Engineer: The surface this antibody Fv covers centres on a helix and the C-terminal tail that follows it, beside a few strands. The target is a type II toxin-antitoxin system HigB family toxin from the FCB group.

Target sequence: MRVISRKPLNEFARLYPDSQPGLSAWWKIMKAKSYERPSALKRDFPSASFIGGETTVFNIGGNKYRLVANIVYTMRTVFVEGVYTHIEYDRLTRAGLLGS

Starting Fv: VH: QVQLQESGPGLVKPSETLSLTCSVSGASITSNQSIWIRQPAGKGLEWIGRFSKTGELDYNPSLRSRVTMSVDTSKNQFSLKLTSVTAADTAVYYCARMEVSNRGGKIDIYWGQGTLVTVSS VL: DIQMTQSPATLSASVGDRVSITCRASQSVLNWLAWYQQKPGKAPKLLIYKASNLQSGVPSRFSGSGSGSEFTLTISSLQPDDFAIYYCQQLLEVMSTFGQGTKVEIK

In silico complex, binder last:
């Protein structure tokens, strides 16, 4: 998949260094694979959540962190919206700030 | 394009109920958040309440005992009622819509033109 | 409740000046901050969303910066059309809150 961009991952890992292994693994898999539909992605990321539209949420470091991405399967492109702590993610959900 | 328009009486007597309707064109009111905001003359903006895209209803705690919002999906309208009004409720009332895109996390916030409601005897 | 405090309350400047308006939140709002321009008798117009993203159709002389609890709106070269009141709004909580406004006066 084409991934845009690594910057949010690097910035988050500076603030939360224990997120680095999970983010690096996620990046490596996403750059190496080409997913044509959500079911194909779910095989590599069984805990991924599809919250509507093209928005997908990945668990990083168990339940500590969430990576939020918009995935356009027809373009083979992943747009990283951000990486959040579990608490920050819950606030975004309540406020309706996550896509779809 | 998405457009919002407030309608309702511009003059309301003290102790009565203020009632406003927002008509939305260019999008379904069930697809994103519907919001009421007010602004007293020469003052700041005050959030009143919202209807989420999942049907959740939230009100400003300071107004909650007097506020009711409702939705008419067949007319693509949402409404505000504020009971037991006083002169302090005199303001320009805006309806608004917040859209959150699933592409790049873009946010669009659309405002109606506003309607002045005066509370006076 | 997250309180938003703007400064200055009034800003007087000449056409062509660089001006900056500051907004401070009582708690972190991450980057979930919007900036608005409001002219007399008009609804607020969205300028900036998510702290730094310029809304479509807004002139490039407007820019936003900051994250967490401190944010800045900058106008790089003030134009006569920029005479207005500017508001910040936090979007992180369901009950959103606004700064009290900054009036920009052109000398």
């Amino acid at each position: 998949m084409r991934v845009i961009s690594r910057k949010p991952l690097n910035e988050f890992a500076r603030l939360y260094p224990d997120s680095q292994p999970g983010l690096s693994a996620w990046w490596k898999i996403m750059k190496a694979k080409s997913y044509e539909r959500p079911s194909a992605l779910k095989r590599d990321f069984p805990s991924a959540s599809f919250i509507g539209g093209e928005t997908t949420v990945f668990n990083i470091g168990g339940n500590k962190y969430r990576l939020v991405a918009n995935i356009v399967y027809t373009m083979r492109t992943v747009f990283v919206e951000g990486v959040y702590t579990h608490i920050e993610y819950d606030r975004l959900t309540r406020a309706g700030l996550l896509g779809s | 394009q998405v457009q919002l328009q407030e309608s309702g009486p511009g003059l309301v007597k003290p102790s009565e109920t203020l009632s406003l309707t927002c008509s939305v064109s260019g999008a379904s009111i069930t697809s994103n958040q519907s919001i009421w905001i007010r602004q007293p003359a020469g003052k700041g903006l005050e959030w009143i309440g919202r209807f989420s895209k999942t049907g959740e209803l939230d009100y400003n705690p300071s107004l909650r005992s007097r506020v009711t919002m409702s939705v008419d999906t067949s007319k693509n309208q949402f409404s505000l009622k504020l009971t037991s009004v006083t002169a302090a409720d005199t303001a320009v009332y805006y309806c608004a819509r917040m859209e959150v895109s699933n592409r790049g996390g873009k946010i669009d916030i659309y405002w109606g033109q506003g309607t002045l409601v005066t509370v006076s005897s | 409740d997250i309180q938003m405090t703007q400064s200055p309350a009034t800003l007087s400047a000449s056409v062509g000046d660089r001006v900056s308006i500051t907004c401070r939140a009582s708690q972190s709002v991450l980057n979930w901050l919007a900036w608005y321009q409001q002219k007399p008798g008009k609804a607020p117009k969205l300028l900036i969303y998510k702290a730094s993203n310029l809304q479509s159709g807004v002139p490039s002389r407007f820019s936003g910066s900051g994250s967490g609890s401190e944010f800045t709106l900058t106008i790089s070269s003030l134009q006569p059309d920029d005479f207005a009141i500017y508001y910040c709004q936090q979007l992180l909580e369901v009950m959103s809150t606004f700064g009290q406004g900054t009036k920009v006066e052109i000398k």

How does the Fv sit on it?

Analyst: All structures and binding effects here are computed predictions, not experimental observations. Numbering is sequential along each chain, with H: and L: marking the heavy and light chains and no prefix for the target. L:L30, L:L92 and L:V94 lie along the helix, while L:W32, H:M98 and H:V100 surround L97 in the tail. H:Q33, H:R50 and H:K53 hydrogen-bond to the backbone of A95, R94 and S100, respectively.

Engineer: Call the best design so far the reference. What does H:R103→K in CDR-H3 do?

Analyst: It is predicted to be neutral, so the starting Fv remains the reference. Arginine grazes N70, whereas lysine rests against E54. The positive charge is conserved, and the change of partner brings no evident gain.

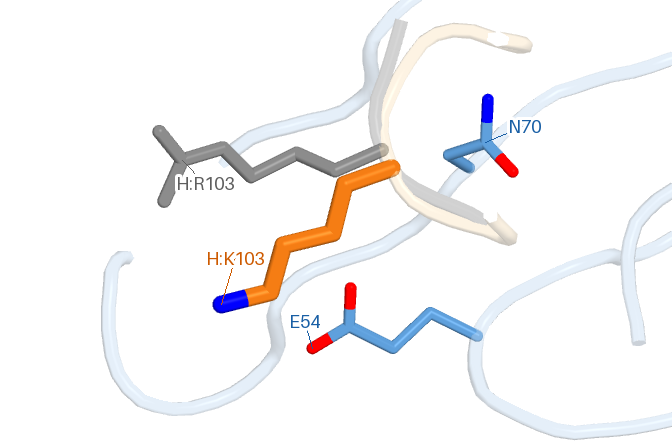
H:R103→K is shown with the old side chain in gray, the new one in orange, and target residues E54 and N70 in blue. Dashes in these pictures mark polar contacts in a single prediction; the text counts only contacts that most of the models share.

Engineer: What about H:V100→I in the same loop?

Analyst: Predicted affinity is much lower, and valine stays. Valine fits against L97 and G99, but isoleucine keeps only L97. An added hydrogen bond from H:R50 to the A95 backbone does not compensate. The tail may leave little room for an extra carbon.

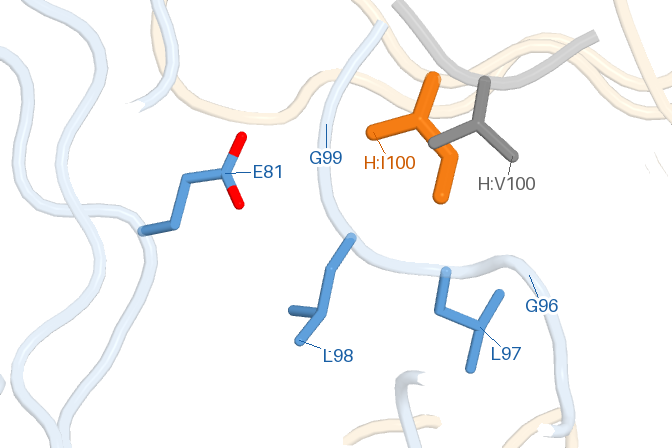
H:V100→I is shown with target residues E81, G96, L97, L98 and G99.

Engineer: How does L:L92→F in CDR-L3 fare?

Analyst: It is predicted to diminish binding and is dropped. Leucine and phenylalanine both lie against R91 and L92 of the target helix, so the contacts alone do not explain the loss. A rigid ring may simply fit less well.

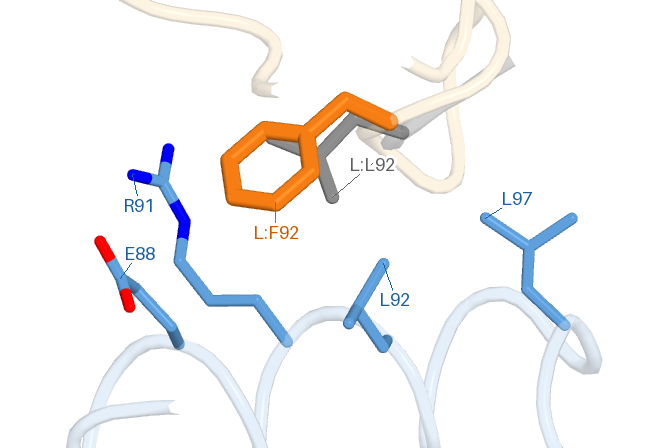
L:L92→F is shown with target residues E88, R91, L92 and L97.

Engineer: And L:W32→F in CDR-L1?

Analyst: This mutation is predicted to boost binding, and the mutant becomes the reference. Both rings touch the target's L92 and L97. Elsewhere, H:V100 gains contact with L98, and the H:G104 backbone hydrogen-bonds to N70. The smaller ring plausibly preserves the hydrophobic packing while letting CDR-H3 settle closer.

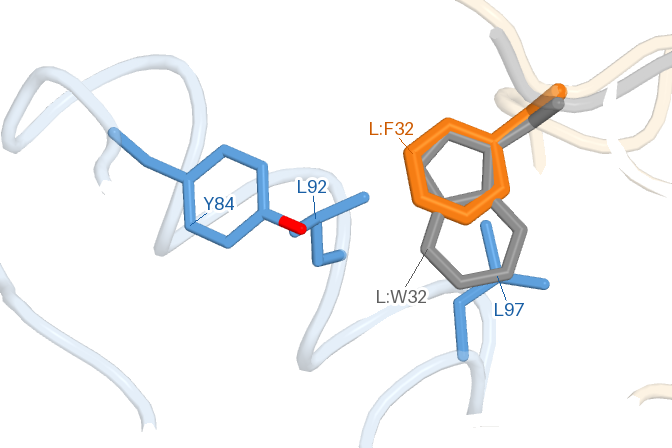
L:W32→F is shown with target residues Y84, L92 and L97.

Engineer: What happens with H:M98→L in CDR-H3?

Analyst: Predicted affinity is about the same, so methionine stays. It packs against L97, which the shorter leucine hardly reaches. Meanwhile L:L91 picks up L97 and L:L92 meets the target's L92, which may offset the loss.

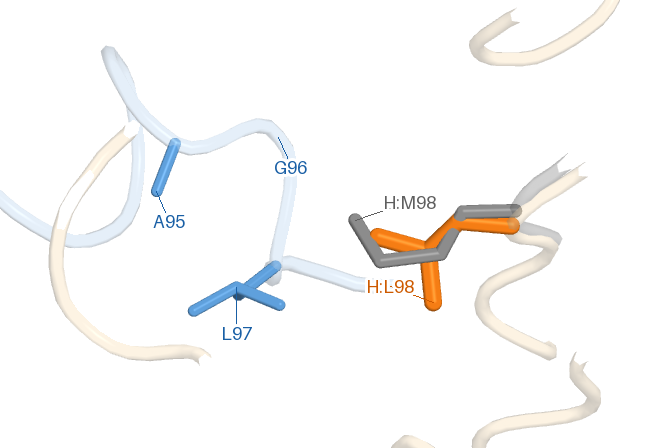
H:M98→L is shown with target residues A95, G96 and L97.

Engineer: What does H:V100→Q do?

Analyst: It is predicted to be deleterious and is not kept. Valine touches L97, L98 and G99. Glutamine retains the two leucines and hydrogen-bonds to their backbone, but loses G99. Since isoleucine also loses G99, a compact shape seems to matter more here than extra hydrogen bonds.

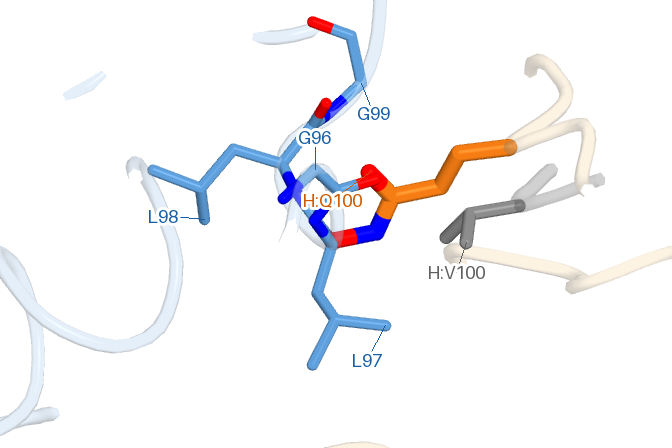
H:V100→Q is shown with target residues G96, L97, L98 and G99.

Engineer: How about the charge reversal L:E93→K in CDR-L3?

Analyst: The prediction is neutral, and the reference stands. Glutamate forms a salt bridge with R91, while lysine finds no lasting partner. That bridge apparently contributes little, perhaps because water competes well for both charges.

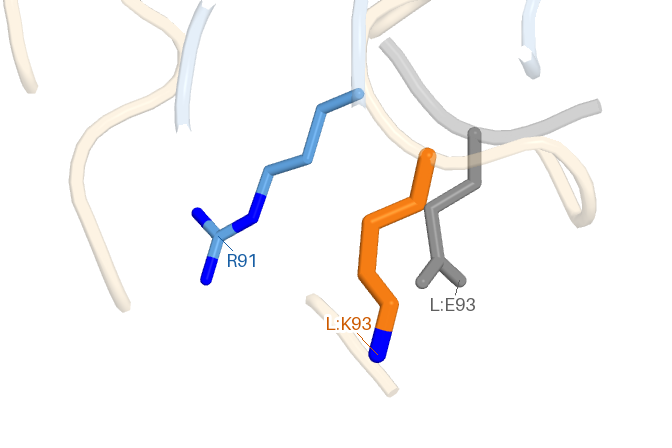
L:E93→K is shown with target residue R91.

Engineer: And L:S28→V in CDR-L1?

Analyst: Binding is predicted to be essentially unchanged, so serine stays. Either residue only brushes R91. The position is probably too peripheral for a hydrophobic side chain to bury useful surface.

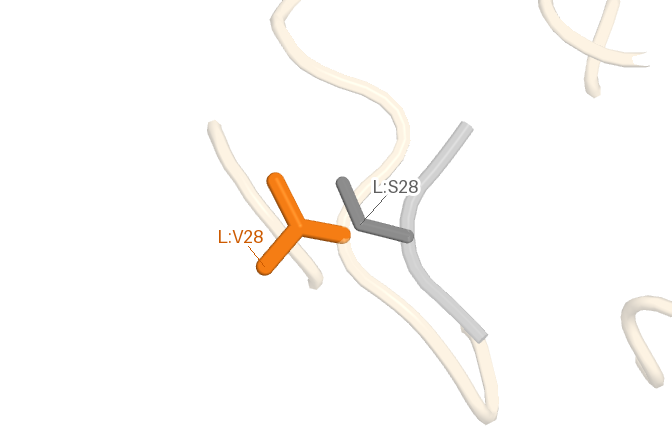
L:S28→V is shown with no target residue near enough to be drawn.

Engineer: What comes of H:M98→I?

Analyst: It is predicted to be neutral and is not carried forward. Like leucine, isoleucine largely gives up methionine's contact with L97, while L:L91 and L:L92 gain packing on the target's L97 and L92. This hydrophobic cluster seems able to redistribute its contacts.

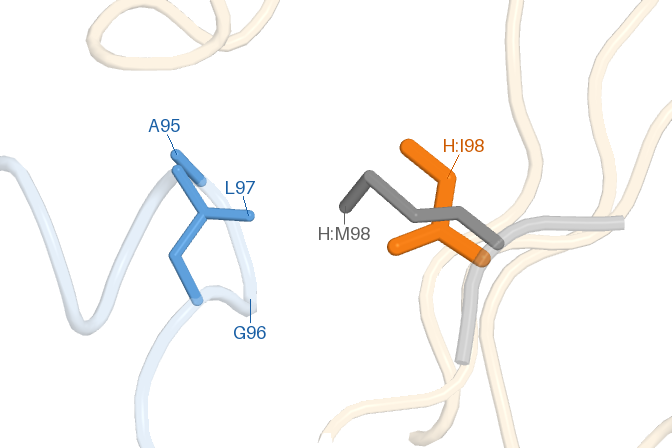
H:M98→I is shown with target residues A95, G96 and L97.

Engineer: What about H:S101→N in CDR-H3?

Analyst: Predicted affinity hardly moves, leaving the reference as it is. Serine skims E81 and G99, and asparagine skims only G99. H:V100 also loses L98, at no apparent cost. Neither small polar side chain finds a firm partner on the target.

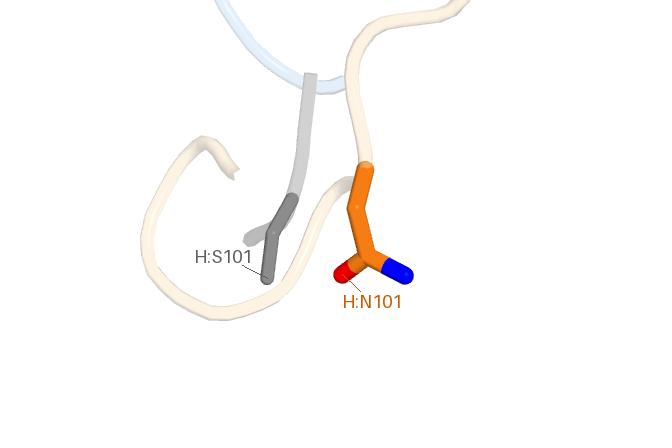
H:S101→N is shown with no target residue near enough to be drawn.

Engineer: How does H:R103→K behave now that the reference carries L:W32→F?

Analyst: Here it is predicted to be beneficial, making L:W32→F/H:R103→K the reference. Arginine has only glancing contact with N70 and M75, whereas lysine lies against E54, whose negative charge should suit it. H:V100 loses its L98 contact. Lysine also reaches E54 in the starting background, where it is neutral, so that contact cannot be the whole explanation. The benefit may depend on how CDR-H3 sits with L:F32 present.

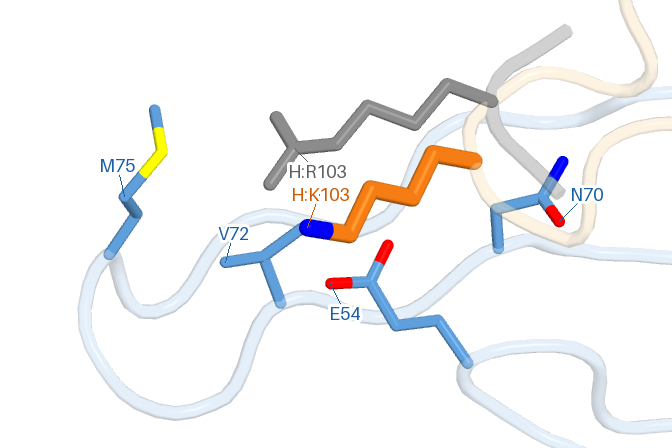
H:R103→K is shown with target residues E54, N70, V72 and M75.

Engineer: What does L:L30→F in CDR-L1 do?

Analyst: Predicted affinity is lower, so leucine stays. Both side chains rest on Y84 and E88, and the mutant even gains contacts from H:N102 to G52 and the E54 backbone. The contacts leave the loss unexplained, though this echoes L:L92, where a ring also fares worse than leucine against the helix.

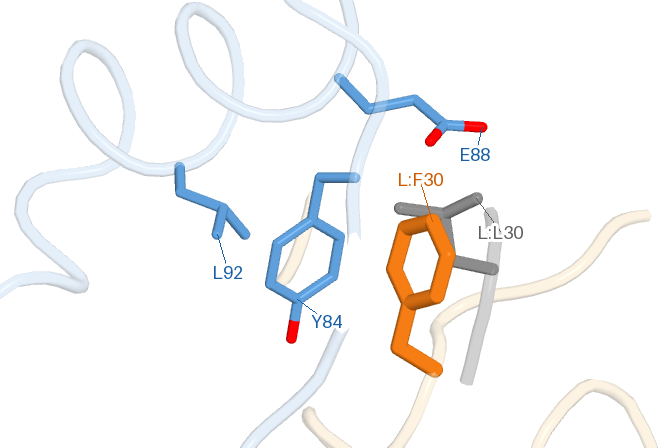
L:L30→F is shown with target residues Y84, E88 and L92.

Engineer: And H:Q33→E in CDR-H1?

Analyst: It is predicted to diminish binding and is set aside. Glutamine hydrogen-bonds to the A95 backbone, while glutamate scarcely touches that residue. A95 ends the helix, where exposed carbonyls favor a donor, so an acid that cannot donate is probably a poor match. A new backbone bond between H:N102 and E54 does not make up for it.

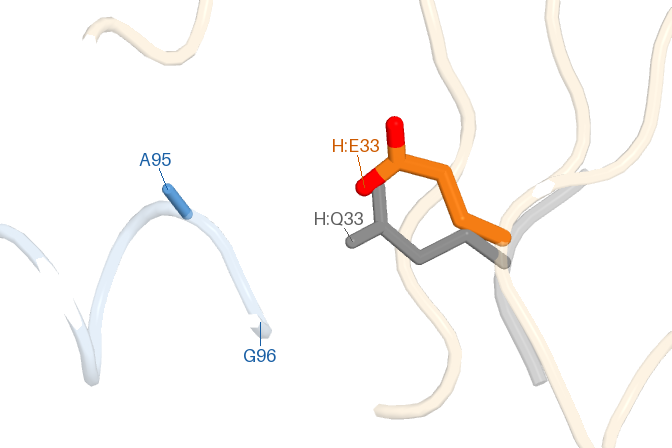
H:Q33→E is shown with target residues A95 and G96.

Engineer: What about the opposite charge, H:Q33→R?

Analyst: That is predicted to be strongly deleterious, and glutamine stays. Arginine bonds to the backbone of G96 instead of A95. H:R50 loses its hydrogen bond to the R94 backbone, and H:N102 loses contact with G99. The longer side chain may displace its surroundings, suggesting that a donor here also needs suitable reach.

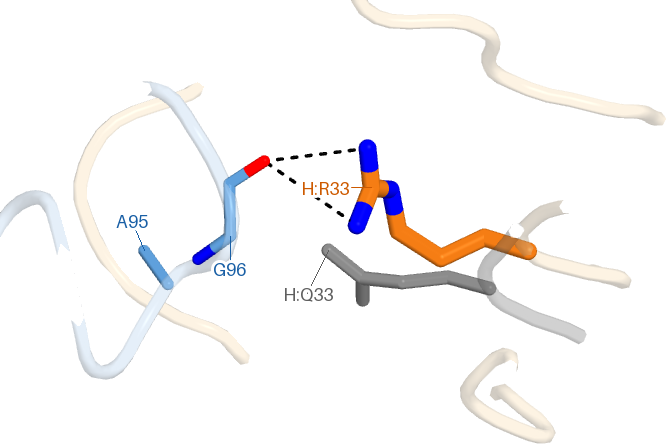
H:Q33→R is shown with target residues A95 and G96.

Engineer: How does H:G105→Q in CDR-H3 fare?

Analyst: Predicted affinity is higher, and the mutation joins the reference. Glycine offers only a backbone hydrogen bond to E81. Glutamine packs against E81 and hydrogen-bonds to T55, N70 and the G99 backbone, linking the strands to the tail. H:V100 gains packing on G99, while H:N102 gains G52 and a backbone-to-backbone bond with E54. An amide can both donate and accept, which probably suits this polar site and steadies the loop.

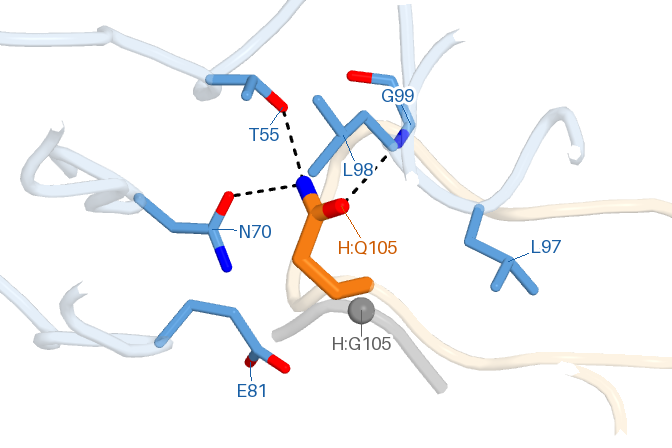
H:G105→Q is shown with target residues T55, N70, E81, L97, L98 and G99.

Engineer: And H:Q105→Y at that position?

Analyst: It is predicted to be deleterious, so glutamine is retained. Tyrosine lies against V68, E81 and L98 but forfeits glutamine's hydrogen bonds. The accompanying contacts of H:V100 with G99 and of H:N102 with G52 and E54 disappear too. Filling the space seems a poor substitute for that polar network.

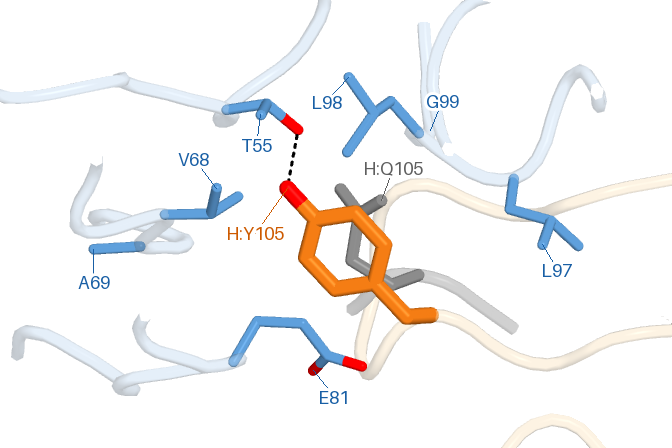
H:Q105→Y is shown with target residues including T55, V68, E81, L98 and G99.

Engineer: Which design is best overall?

Analyst: It is L:W32→F/H:R103→K/H:G105→Q. Its predicted affinity is much higher than that of the starting Fv, and its interface is modelled with confidence.

Final Fv: VH: QVQLQESGPGLVKPSETLSLTCSVSGASITSNQSIWIRQPAGKGLEWIGRFSKTGELDYNPSLRSRVTMSVDTSKNQFSLKLTSVTAADTAVYYCARMEVSNKGQKIDIYWGQGTLVTVSS VL: DIQMTQSPATLSASVGDRVSITCRASQSVLNFLAWYQQKPGKAPKLLIYKASNLQSGVPSRFSGSGSGSEFTLTISSLQPDDFAIYYCQQLLEVMSTFGQGTKVEIK

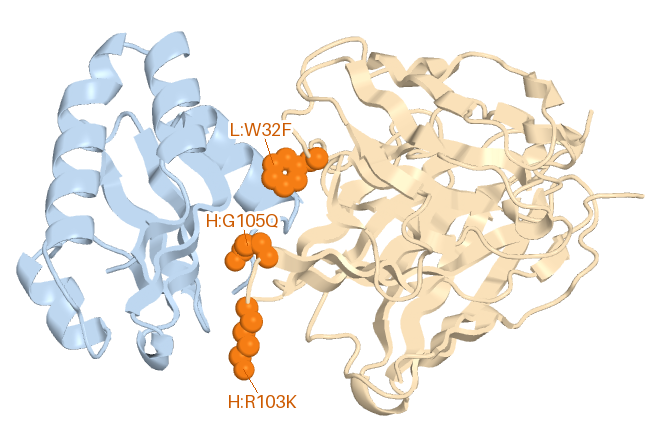
The whole final complex is shown with the target in pale blue, the binder in pale orange, and the side chains that differ from the start as orange spheres.

Engineer: So what does this target want from a binder?

Analyst: The predictions favor moderately sized hydrophobic side chains around L97: phenylalanine at L:32, valine at H:100, and methionine, leucine or isoleucine at H:98. Along the helix, they favor leucine at L:30 and L:92.

For polar contacts, they favor glutamine at H:33 for the A95 backbone and at H:105 for T55, N70 and G99. Lysine at H:103, beside E54, is favored with L:F32 present. The final model also has salt bridges from H:D58 to R94 and from L:K50 to E81, and H:N102 nestled between the E54 loop and the tail, though no mutant tests those binder positions.

The predictions argue against larger residues at H:100, aromatic rings at L:30, L:92 or H:105, and either charge at H:33, while the mutations at L:28, L:93 and H:101 make little difference. Extra contacts alone do not ensure higher predicted affinity, which seems to depend on side chains that fit without disturbing their neighbors.